The binder covers an exposed strand edge, and the mostly hydrophobic surface beside it, on the sHSP domain of the mitochondrial 22 kDa heat shock protein of pea (Pisum sativum).

Target sequence: VLSAASRRGWDARETEDALFLRLDMPGLGKEDVKISVEQNTLTIKGEEGAKESEEKEKSGRRFSSRIDLPEKLYKIDVIKAEMKNGVLKVTVPKMKEEERNNVINVKVD

Starting minibinder, 70 residues: GLQVELFSVNPKGNWILIEAFADEKRGRYRLLVYILFEKSGVPIYHEFDRSQKKDFESFLAIAIEKVRAQ

Folding the sequences together gives this model.
């Protein structure tokens, strides 16, 4: 019987309303994860902070993922992230079609 | 190093392009997954160092499963 234990998982799916990303980070809490967006690139980094290495070597597990989000398609200013039970879930809402066309209606008084 | 490319086109607007690179000299593994909804492409990069080769293999296997599920 093959062992299925310890397999880290991930998922990425998109609906009409949002992009959903799931990253397994066993052993990490929300204080171990940094999430930022710079120039429409979503960067997710995690590092296990419990290691007792006395050497200069970093011995904790590290996680690094990067997602390139086209600005006109996603609402990067309202990205949500939750860390629970070693699972990071990120939600990136999508812009509606009228918002994506960059059309500005000017009122006529 | 290992290079794997897998391409799938989903008629309903979702597809996954998978590129996997193993740089054994630098001890780095990279997984790029493209997810397309209709016409928007979202590249997702996962990076792994030498100590995380098993994680890289797991993430790659899952990406391949996603392609096969389309």
């Amino acid at each position: 019987v093959l062992s299925a234990a310890s397999r880290r998982g991930w998922d990425a799916r998109e609906t009409e309303d949002a992009l959903f990303l799931r990253l397994d980070m066993p052993g990490l809490g929300k204080e171990d994860v940094k999430i930022s967006v710079e120039q429409n690139t979503l960067t997710i980094k995690g590092e296990e902070g419990a290691k007792e290495s006395e050497e200069k070597e970093k011995s904790g597990r590290r996680f690094s993922s990067r997602i390139d989000l086209p600005e006109k398609l996603y609402k990067i200013d309202v990205i949500k992230a939750e860390m629970k039970n070693g699972v990071l879930k990120v939600t990136v809402p999508k812009m509606k079609e009228e918002e994506r066309n960059n059309v500005i209606n000017v009122k006529v008084d | 190093g290992l290079q794997v490319e897998l391409f799938s086109v989903n008629p309903k607007g979702n597809w996954i392009l998978i590129e996997a690179f193993a740089d054994e000299k630098r001890g780095r593994y990279r997984l790029l997954v493209y997810i397309l909804f209709e016409k928007s492409g979202v590249p997702i990069y996962h990076e792994f160092d030498r100590s995380q080769k098993k994680d890289f293999e797991s993430f790659l296997a899952i990406a391949i499963e996603k392609v096969r599920a389309q």

The binder's fourth strand pairs with the backbone of target Ser64, Arg66 and Asp68, while its third strand and its helix meet target Trp10. Every structure here is computed, and each effect reflects how a prediction rates the interface rather than a measurement.

## Trial 1: positions 45 and 58

The binder mutations are tyrosine 45 to tryptophan and serine 58 to glutamate. Tyr45 pairs with and lies against target Arg66; Ser58, in the helix, hydrogen-bonds to the backbone of target Arg8. The predicted loss is large, and the binder cannot be placed reliably, so no contacts explain it.

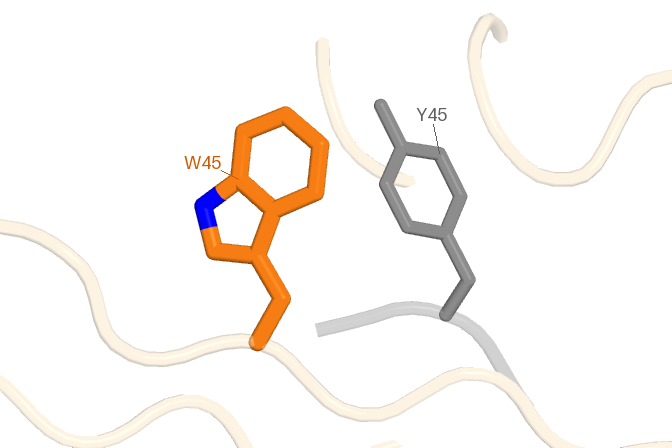
Tyrosine 45 to tryptophan, old binder overlaid on the new pose, with the old side chain gray, the new orange and no target residue (blue in close-ups) near enough to draw. Each close-up shows one of several predicted models, with close polar atoms joined by dashes; the text follows the consensus of the predictions, so the two can differ.

## Trial 2: positions 35 and 45

Isoleucine 35 to glutamine alters a third-strand residue grazing target Ala12, and tyrosine 45 to glutamate removes the ring beside target Arg66. A large predicted loss follows, with no dependable docking. A polar amide may suit the sheet's hydrophobic face poorly, though neither mutation is isolated.

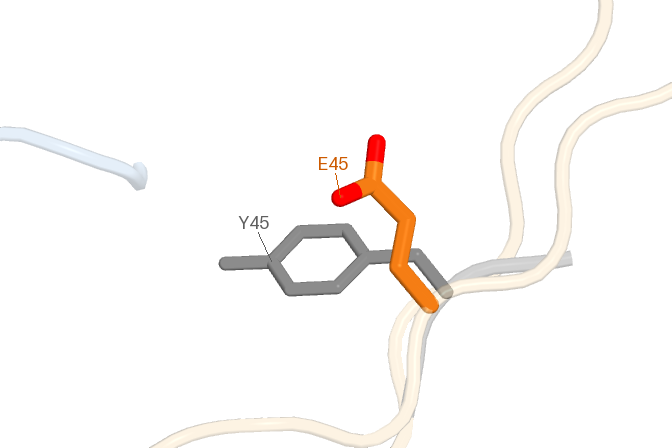
Tyrosine 45 to glutamate, old binder overlaid on the new pose, with no target residue in range.

## Trial 3: positions 37 and 62

Phenylalanine 37 to arginine comes with isoleucine 62 to phenylalanine. Phe37 rests against target Glu14, and Ile62, in the helix, against target Arg7, Gly9 and Trp10. The result is a large predicted loss. Arginine could in principle pair with the glutamate, but the complex is too uncertain to interpret.

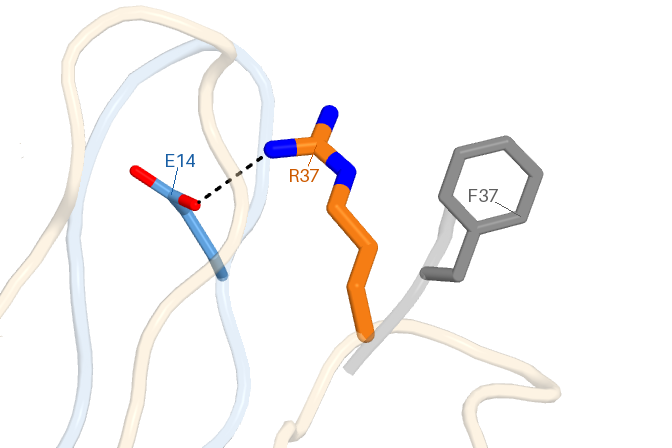
Phenylalanine 37 to arginine near target Glu14, old binder overlaid on the new pose.

## Trial 4: positions 48 and 52

Phenylalanine 48 to tryptophan enlarges a fourth-strand residue that brushes target Arg8. Glutamine 52 to tyrosine replaces a loop residue hydrogen-bonded to the backbone of target Arg62. Together they bring a large predicted loss and no settled placement, perhaps because of the added bulk.

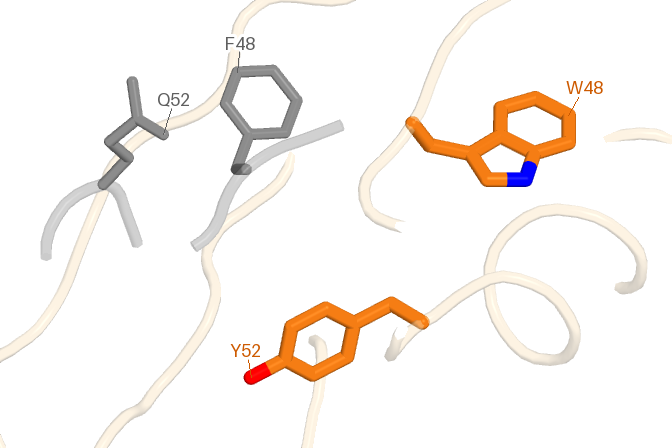
Glutamine 52 to tyrosine and phenylalanine 48 to tryptophan, old binder overlaid on the new pose, with no target residue in range.

## Trial 5: positions 33, 43, 45 and 51

This trial combines valine 33 to phenylalanine, proline 43 to phenylalanine, tyrosine 45 to glutamate and serine 51 to aspartate. The first three touch target Trp10, Asp68 and Arg66 respectively; Ser51 has no steady partner. The prediction is essentially unchanged, and the parent sequence stays.

Strand pairing survives, Phe33 meets target Trp10, and Glu45 forms a salt bridge with target Arg66. However, binder Asp55 loses its bridge to target Arg8, so the changes may cancel.

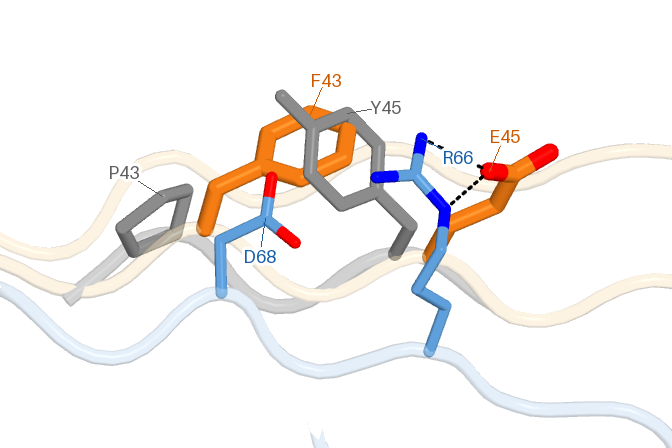
Proline 43 to phenylalanine and tyrosine 45 to glutamate, with target Arg66 and Asp68.

## Trial 6: positions 46 and 62

Histidine 46 to isoleucine removes a fourth-strand side chain that hydrogen-bonds to target Ser65, while isoleucine 62 to glutamine changes the helix contact with target Arg7, Gly9 and Trp10. The pair gives a large predicted loss and an unreliable pose. Isoleucine's side chain cannot hydrogen-bond, which may contribute.

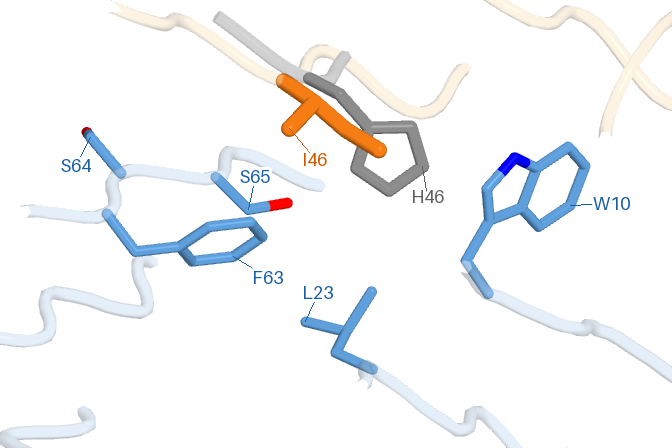
Histidine 46 to isoleucine, with target Trp10, Leu23 and Ser65.

## Trial 7: positions 59 and 62

Two helix residues shrink: phenylalanine 59 to leucine and isoleucine 62 to alanine. Both cover target Gly9 and Trp10, and Phe59 also reaches target Arg8 and Leu23. The predicted loss is large. No convincing complex forms, plausibly because the helix offers less hydrophobic surface.

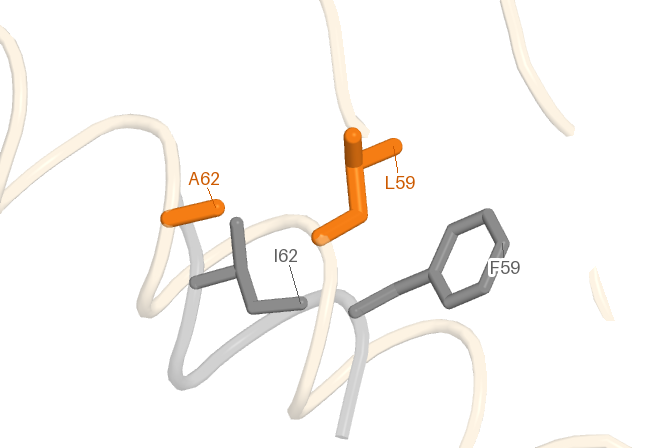
Phenylalanine 59 to leucine and isoleucine 62 to alanine, old binder overlaid on the new pose, with no target residue in range.

## Trial 8: positions 40 and 59

Serine 40 to histidine changes a loop residue skimming target Glu14, Leu73 and Tyr74. Phenylalanine 59 to aspartate removes the ring beside target Trp10 and Leu23. A predicted loss is probable, though not certain.

His40 hydrogen-bonds to target Glu14 and Tyr74, but Asp59 keeps only target Gly9 and Trp10. Placing a charge on this hydrophobic patch may cost more than the loop recovers.

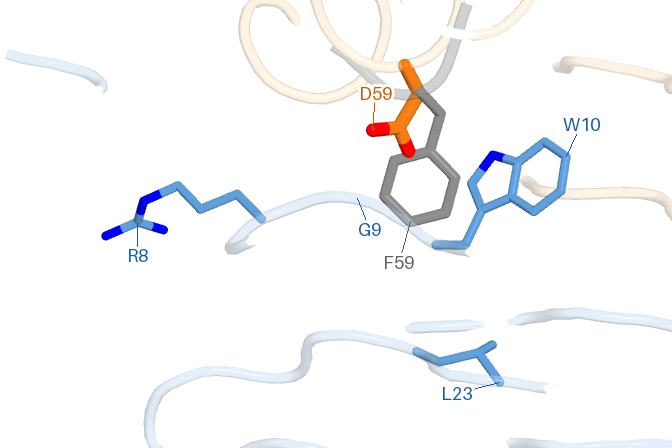
Phenylalanine 59 to aspartate, with target Arg8, Gly9, Trp10 and Leu23.

## Trial 9: positions 33 and 55

Valine 33 to tyrosine accompanies aspartate 55 to glutamate. Val33 touches target Trp10, and Asp55 forms a salt bridge with target Arg8. The outcome is a large predicted loss, with the binder's position unresolved. Phenylalanine fitted at 33 in trial 5, so a buried hydroxyl is one suspect.

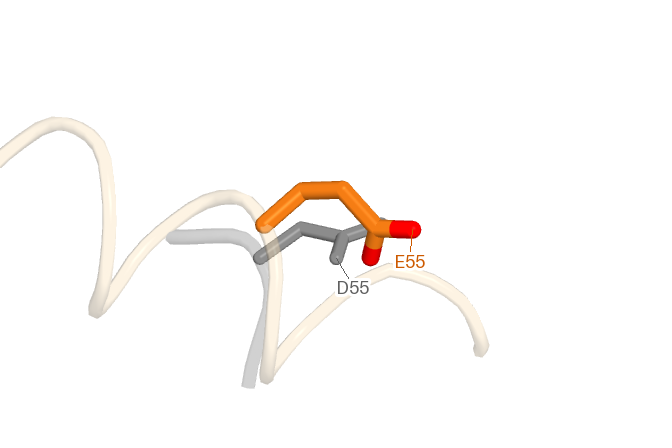
Aspartate 55 to glutamate, old binder overlaid on the new pose, with no target residue in range.

## Trial 10: positions 9, 43, 49 and 51

The mutations are valine 9 to glutamate, proline 43 to phenylalanine, aspartate 49 to glutamate and serine 51 to aspartate. Pro43 pairs with target Asp68 and Asp49 bridges to target Arg62; the others lack steady contacts. A large predicted gain makes this the parent sequence.

The contacts hardly explain it: Phe43 and Glu49 keep the same partners, Glu9 has none, and Asp51 only grazes target Lys58 to Gly60. Extra negative charge may suit this arginine-rich surface, and replacing proline may regularize the strand, although Phe43 and Asp51 brought no net gain in trial 5's combination.

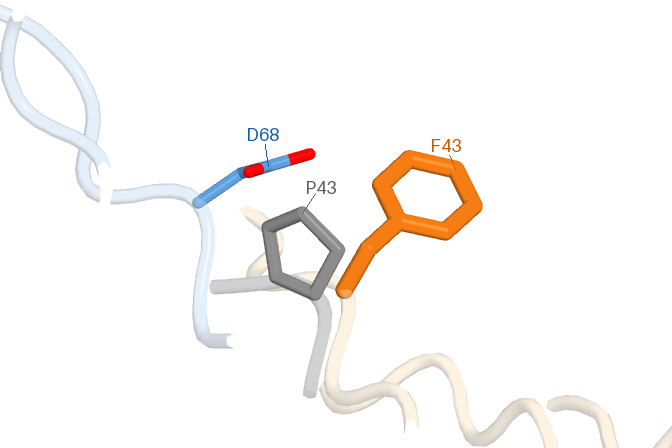
Proline 43 to phenylalanine, with target Asp68.

## Trial 11: positions 37, 45, 62 and 65

Phenylalanine 37 to leucine and tyrosine 45 to lysine join isoleucine 62 to histidine and glutamate 65 to valine. Phe37 touches target Arg13, Glu14 and Leu19; Tyr45 meets target Arg66, Ile62 meets target Trp10, and Glu65 has no steady partner. This is a predicted loss.

His62 gains hydrogen bonds to target Trp10 and Asp11, but Leu37 loses target Arg13, and Lys45 sits beside target Arg66. Repulsion between those positive charges is a plausible cost.

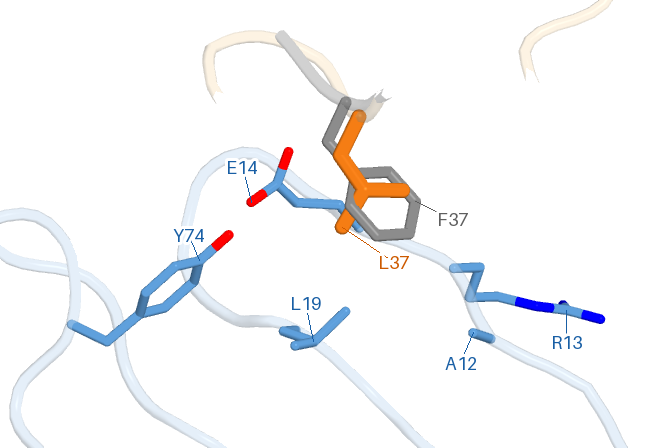
Phenylalanine 37 to leucine, with target Arg13, Glu14 and Leu19.

## Trial 12: positions 27 and 46

Glycine 27 to arginine, at a site without steady target contact, is paired with histidine 46 to asparagine. His46 touches target Trp10 and hydrogen-bonds to target Ser65. The prediction shows a large loss and no trustworthy pose. As in trial 6, the histidine ring may be missed, but a second mutation clouds both cases.

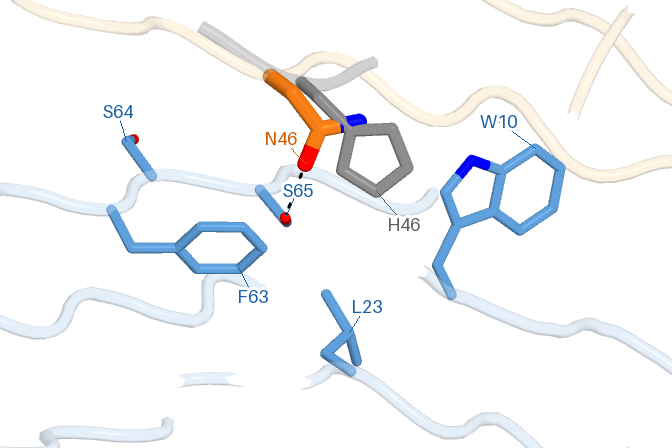
Histidine 46 to asparagine, with target Trp10, Leu23 and Ser65.

## Trial 13: positions 47 and 52

Here glutamate 47 to glutamine joins glutamine 52 to tryptophan. Glu47 pairs with target Ser64, and Gln52 lies against target Arg61 and Arg62. The prediction holds level, and neither mutation is kept.

Gln47 retains the backbone pairing, while Trp52 additionally reaches target Met25, Leu28 and Phe63. The contacts do not explain why this wider footprint earns nothing.

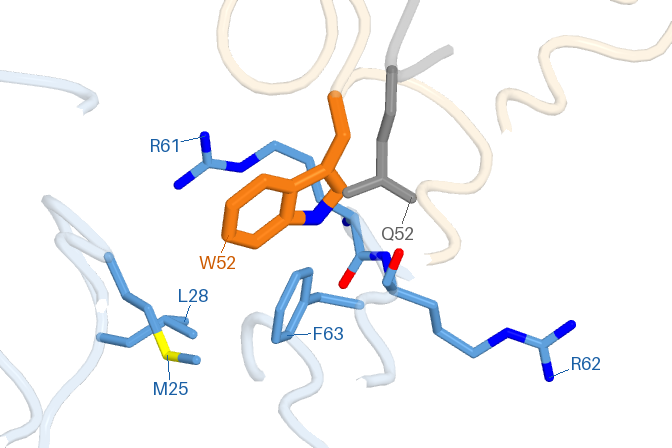
Glutamine 52 to tryptophan, with target Met25, Leu28, Arg61, Arg62 and Phe63.

## Trial 14: positions 47 and 62

Glutamate 47 to asparagine changes the partner of target Ser64, and isoleucine 62 to tryptophan changes a neighbor of target Trp10. A large predicted loss results.

Asn47 still pairs, and Trp62 hydrogen-bonds to the backbone of target Trp10, but binder Trp15 and Ile44 lose contact with that residue. The bulky indole may disturb the packing, and asparagine generally favors strands less.

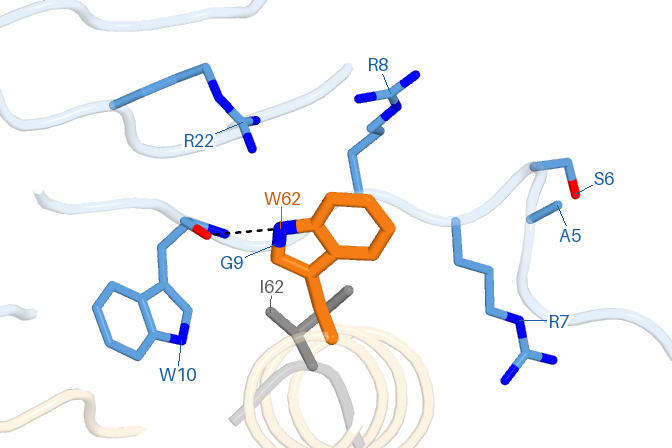
Isoleucine 62 to tryptophan, with target Ala5 through Trp10 and Arg22.

## Trial 15: positions 50 and 55

Arginine 50 to valine comes with aspartate 55 to glutamate. Arg50 has no steady target contact, and Asp55 now only brushes target Arg61 and Phe63. The pair yields a predicted gain and enters the parent sequence.

The pose shifts, and both new side chains meet target Arg61, Glu55 through a salt bridge. Longer reach and one less positive charge probably help. Glu55 also appeared in trial 9, suggesting that loss came from Tyr33 or the different background.

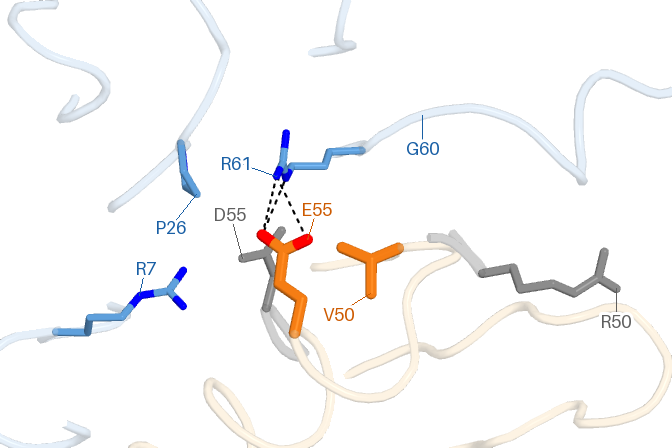
Aspartate 55 to glutamate and arginine 50 to valine near target Pro26, Gly60 and Arg61, old binder overlaid on the new pose.

## Trial 16: positions 28 and 62

The mutations are arginine 28 to lysine and isoleucine 62 to histidine. Arg28 sits near the like charge of target Arg62, and Ile62 now touches target Arg8. The predicted gain is slight, and both are carried forward.

Lys28 makes no steady contact, and binder Glu49 regains its bridge to target Arg62. His62 covers target Arg8, Gly9 and Trp10, hydrogen-bonding to the last one's backbone. Either relieved repulsion or that bond could help; in trial 11, other mutations may have masked any benefit of histidine.

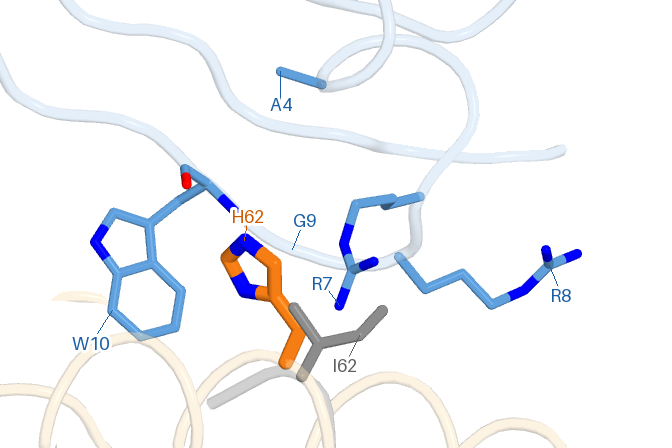
Isoleucine 62 to histidine, with target Arg8, Gly9 and Trp10.

## Trial 17: positions 42, 45, 62 and 66

Valine 42 to leucine and tyrosine 45 to aspartate alter contacts with target Tyr74 and Arg66. Histidine 62 to methionine and lysine 66 to phenylalanine replace side chains hydrogen-bonded to the backbone of target Trp10; Lys66 also bridges to target Asp11. The combination produces a large predicted loss.

In a shifted pose, Leu42 moves to target Leu19 and Asp45 bridges to target Arg66. Met62 and Phe66 still touch the target but lose the polar bonds, which may have held the helix in register.

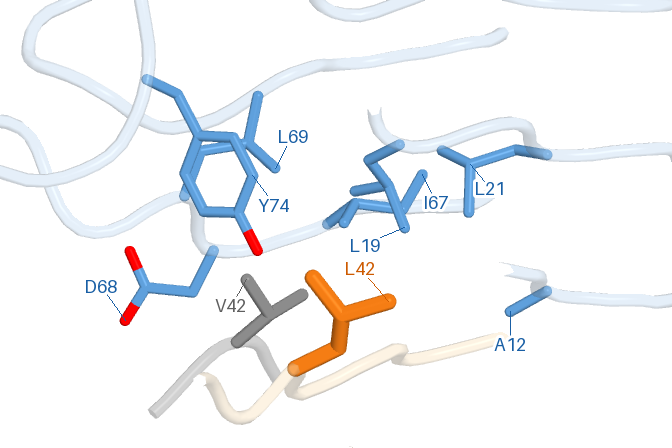
Valine 42 to leucine, with target Leu19, Ile67 and Tyr74.

## What the target wants

The best design comes from trial 16, a large predicted gain over the start, and carries Glu9, Lys28, Phe43, Glu49, Val50, Asp51, Glu55 and His62.

Final sequence: GLQVELFSENPKGNWILIEAFADEKRGKYRLLVYILFEKSGVFIYHEFEVDQKKEFESFLAHAIEKVRAQ

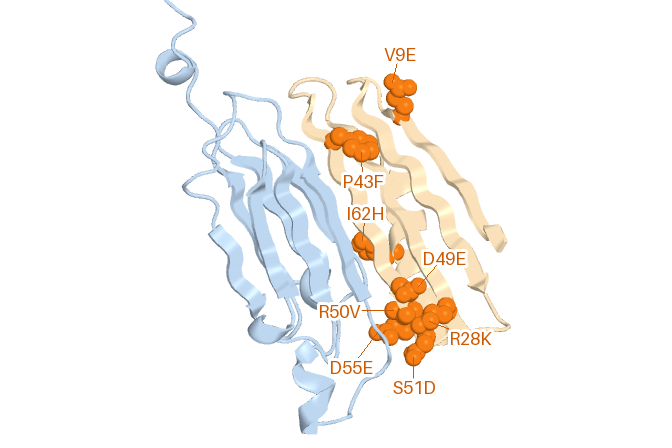
The final complex, target pale blue and binder pale orange, with side chains that differ from the start as orange spheres.

The predictions favor a binder strand whose positions 43, 45, 47 and 49 pair with the backbone of target Asp68, Arg66, Ser64 and Arg62. Beside it, they favor a hydrophobic cradle for target Trp10, built from binder Ile16, Val33, Ile35, Phe48 and Ala63, with Phe59 covering target Gly9 and Phe63. Polar anchors complete it: binder His46 to target Ser65, His62 and Lys66 to the backbone of target Trp10, and Lys66 to target Asp11. Glutamates at binder 49 and 55 suit target Arg62, Arg61 and Arg8.

Because mutations always came in groups, the cautions are inferences. The predictions disfavor positive charge at binder 45, tyrosine at 33, tryptophan at 62, and replacing Phe37, His46, Phe59 or Lys66. Charge complementarity and undisturbed packing around target Trp10 appear to matter more than added contact area.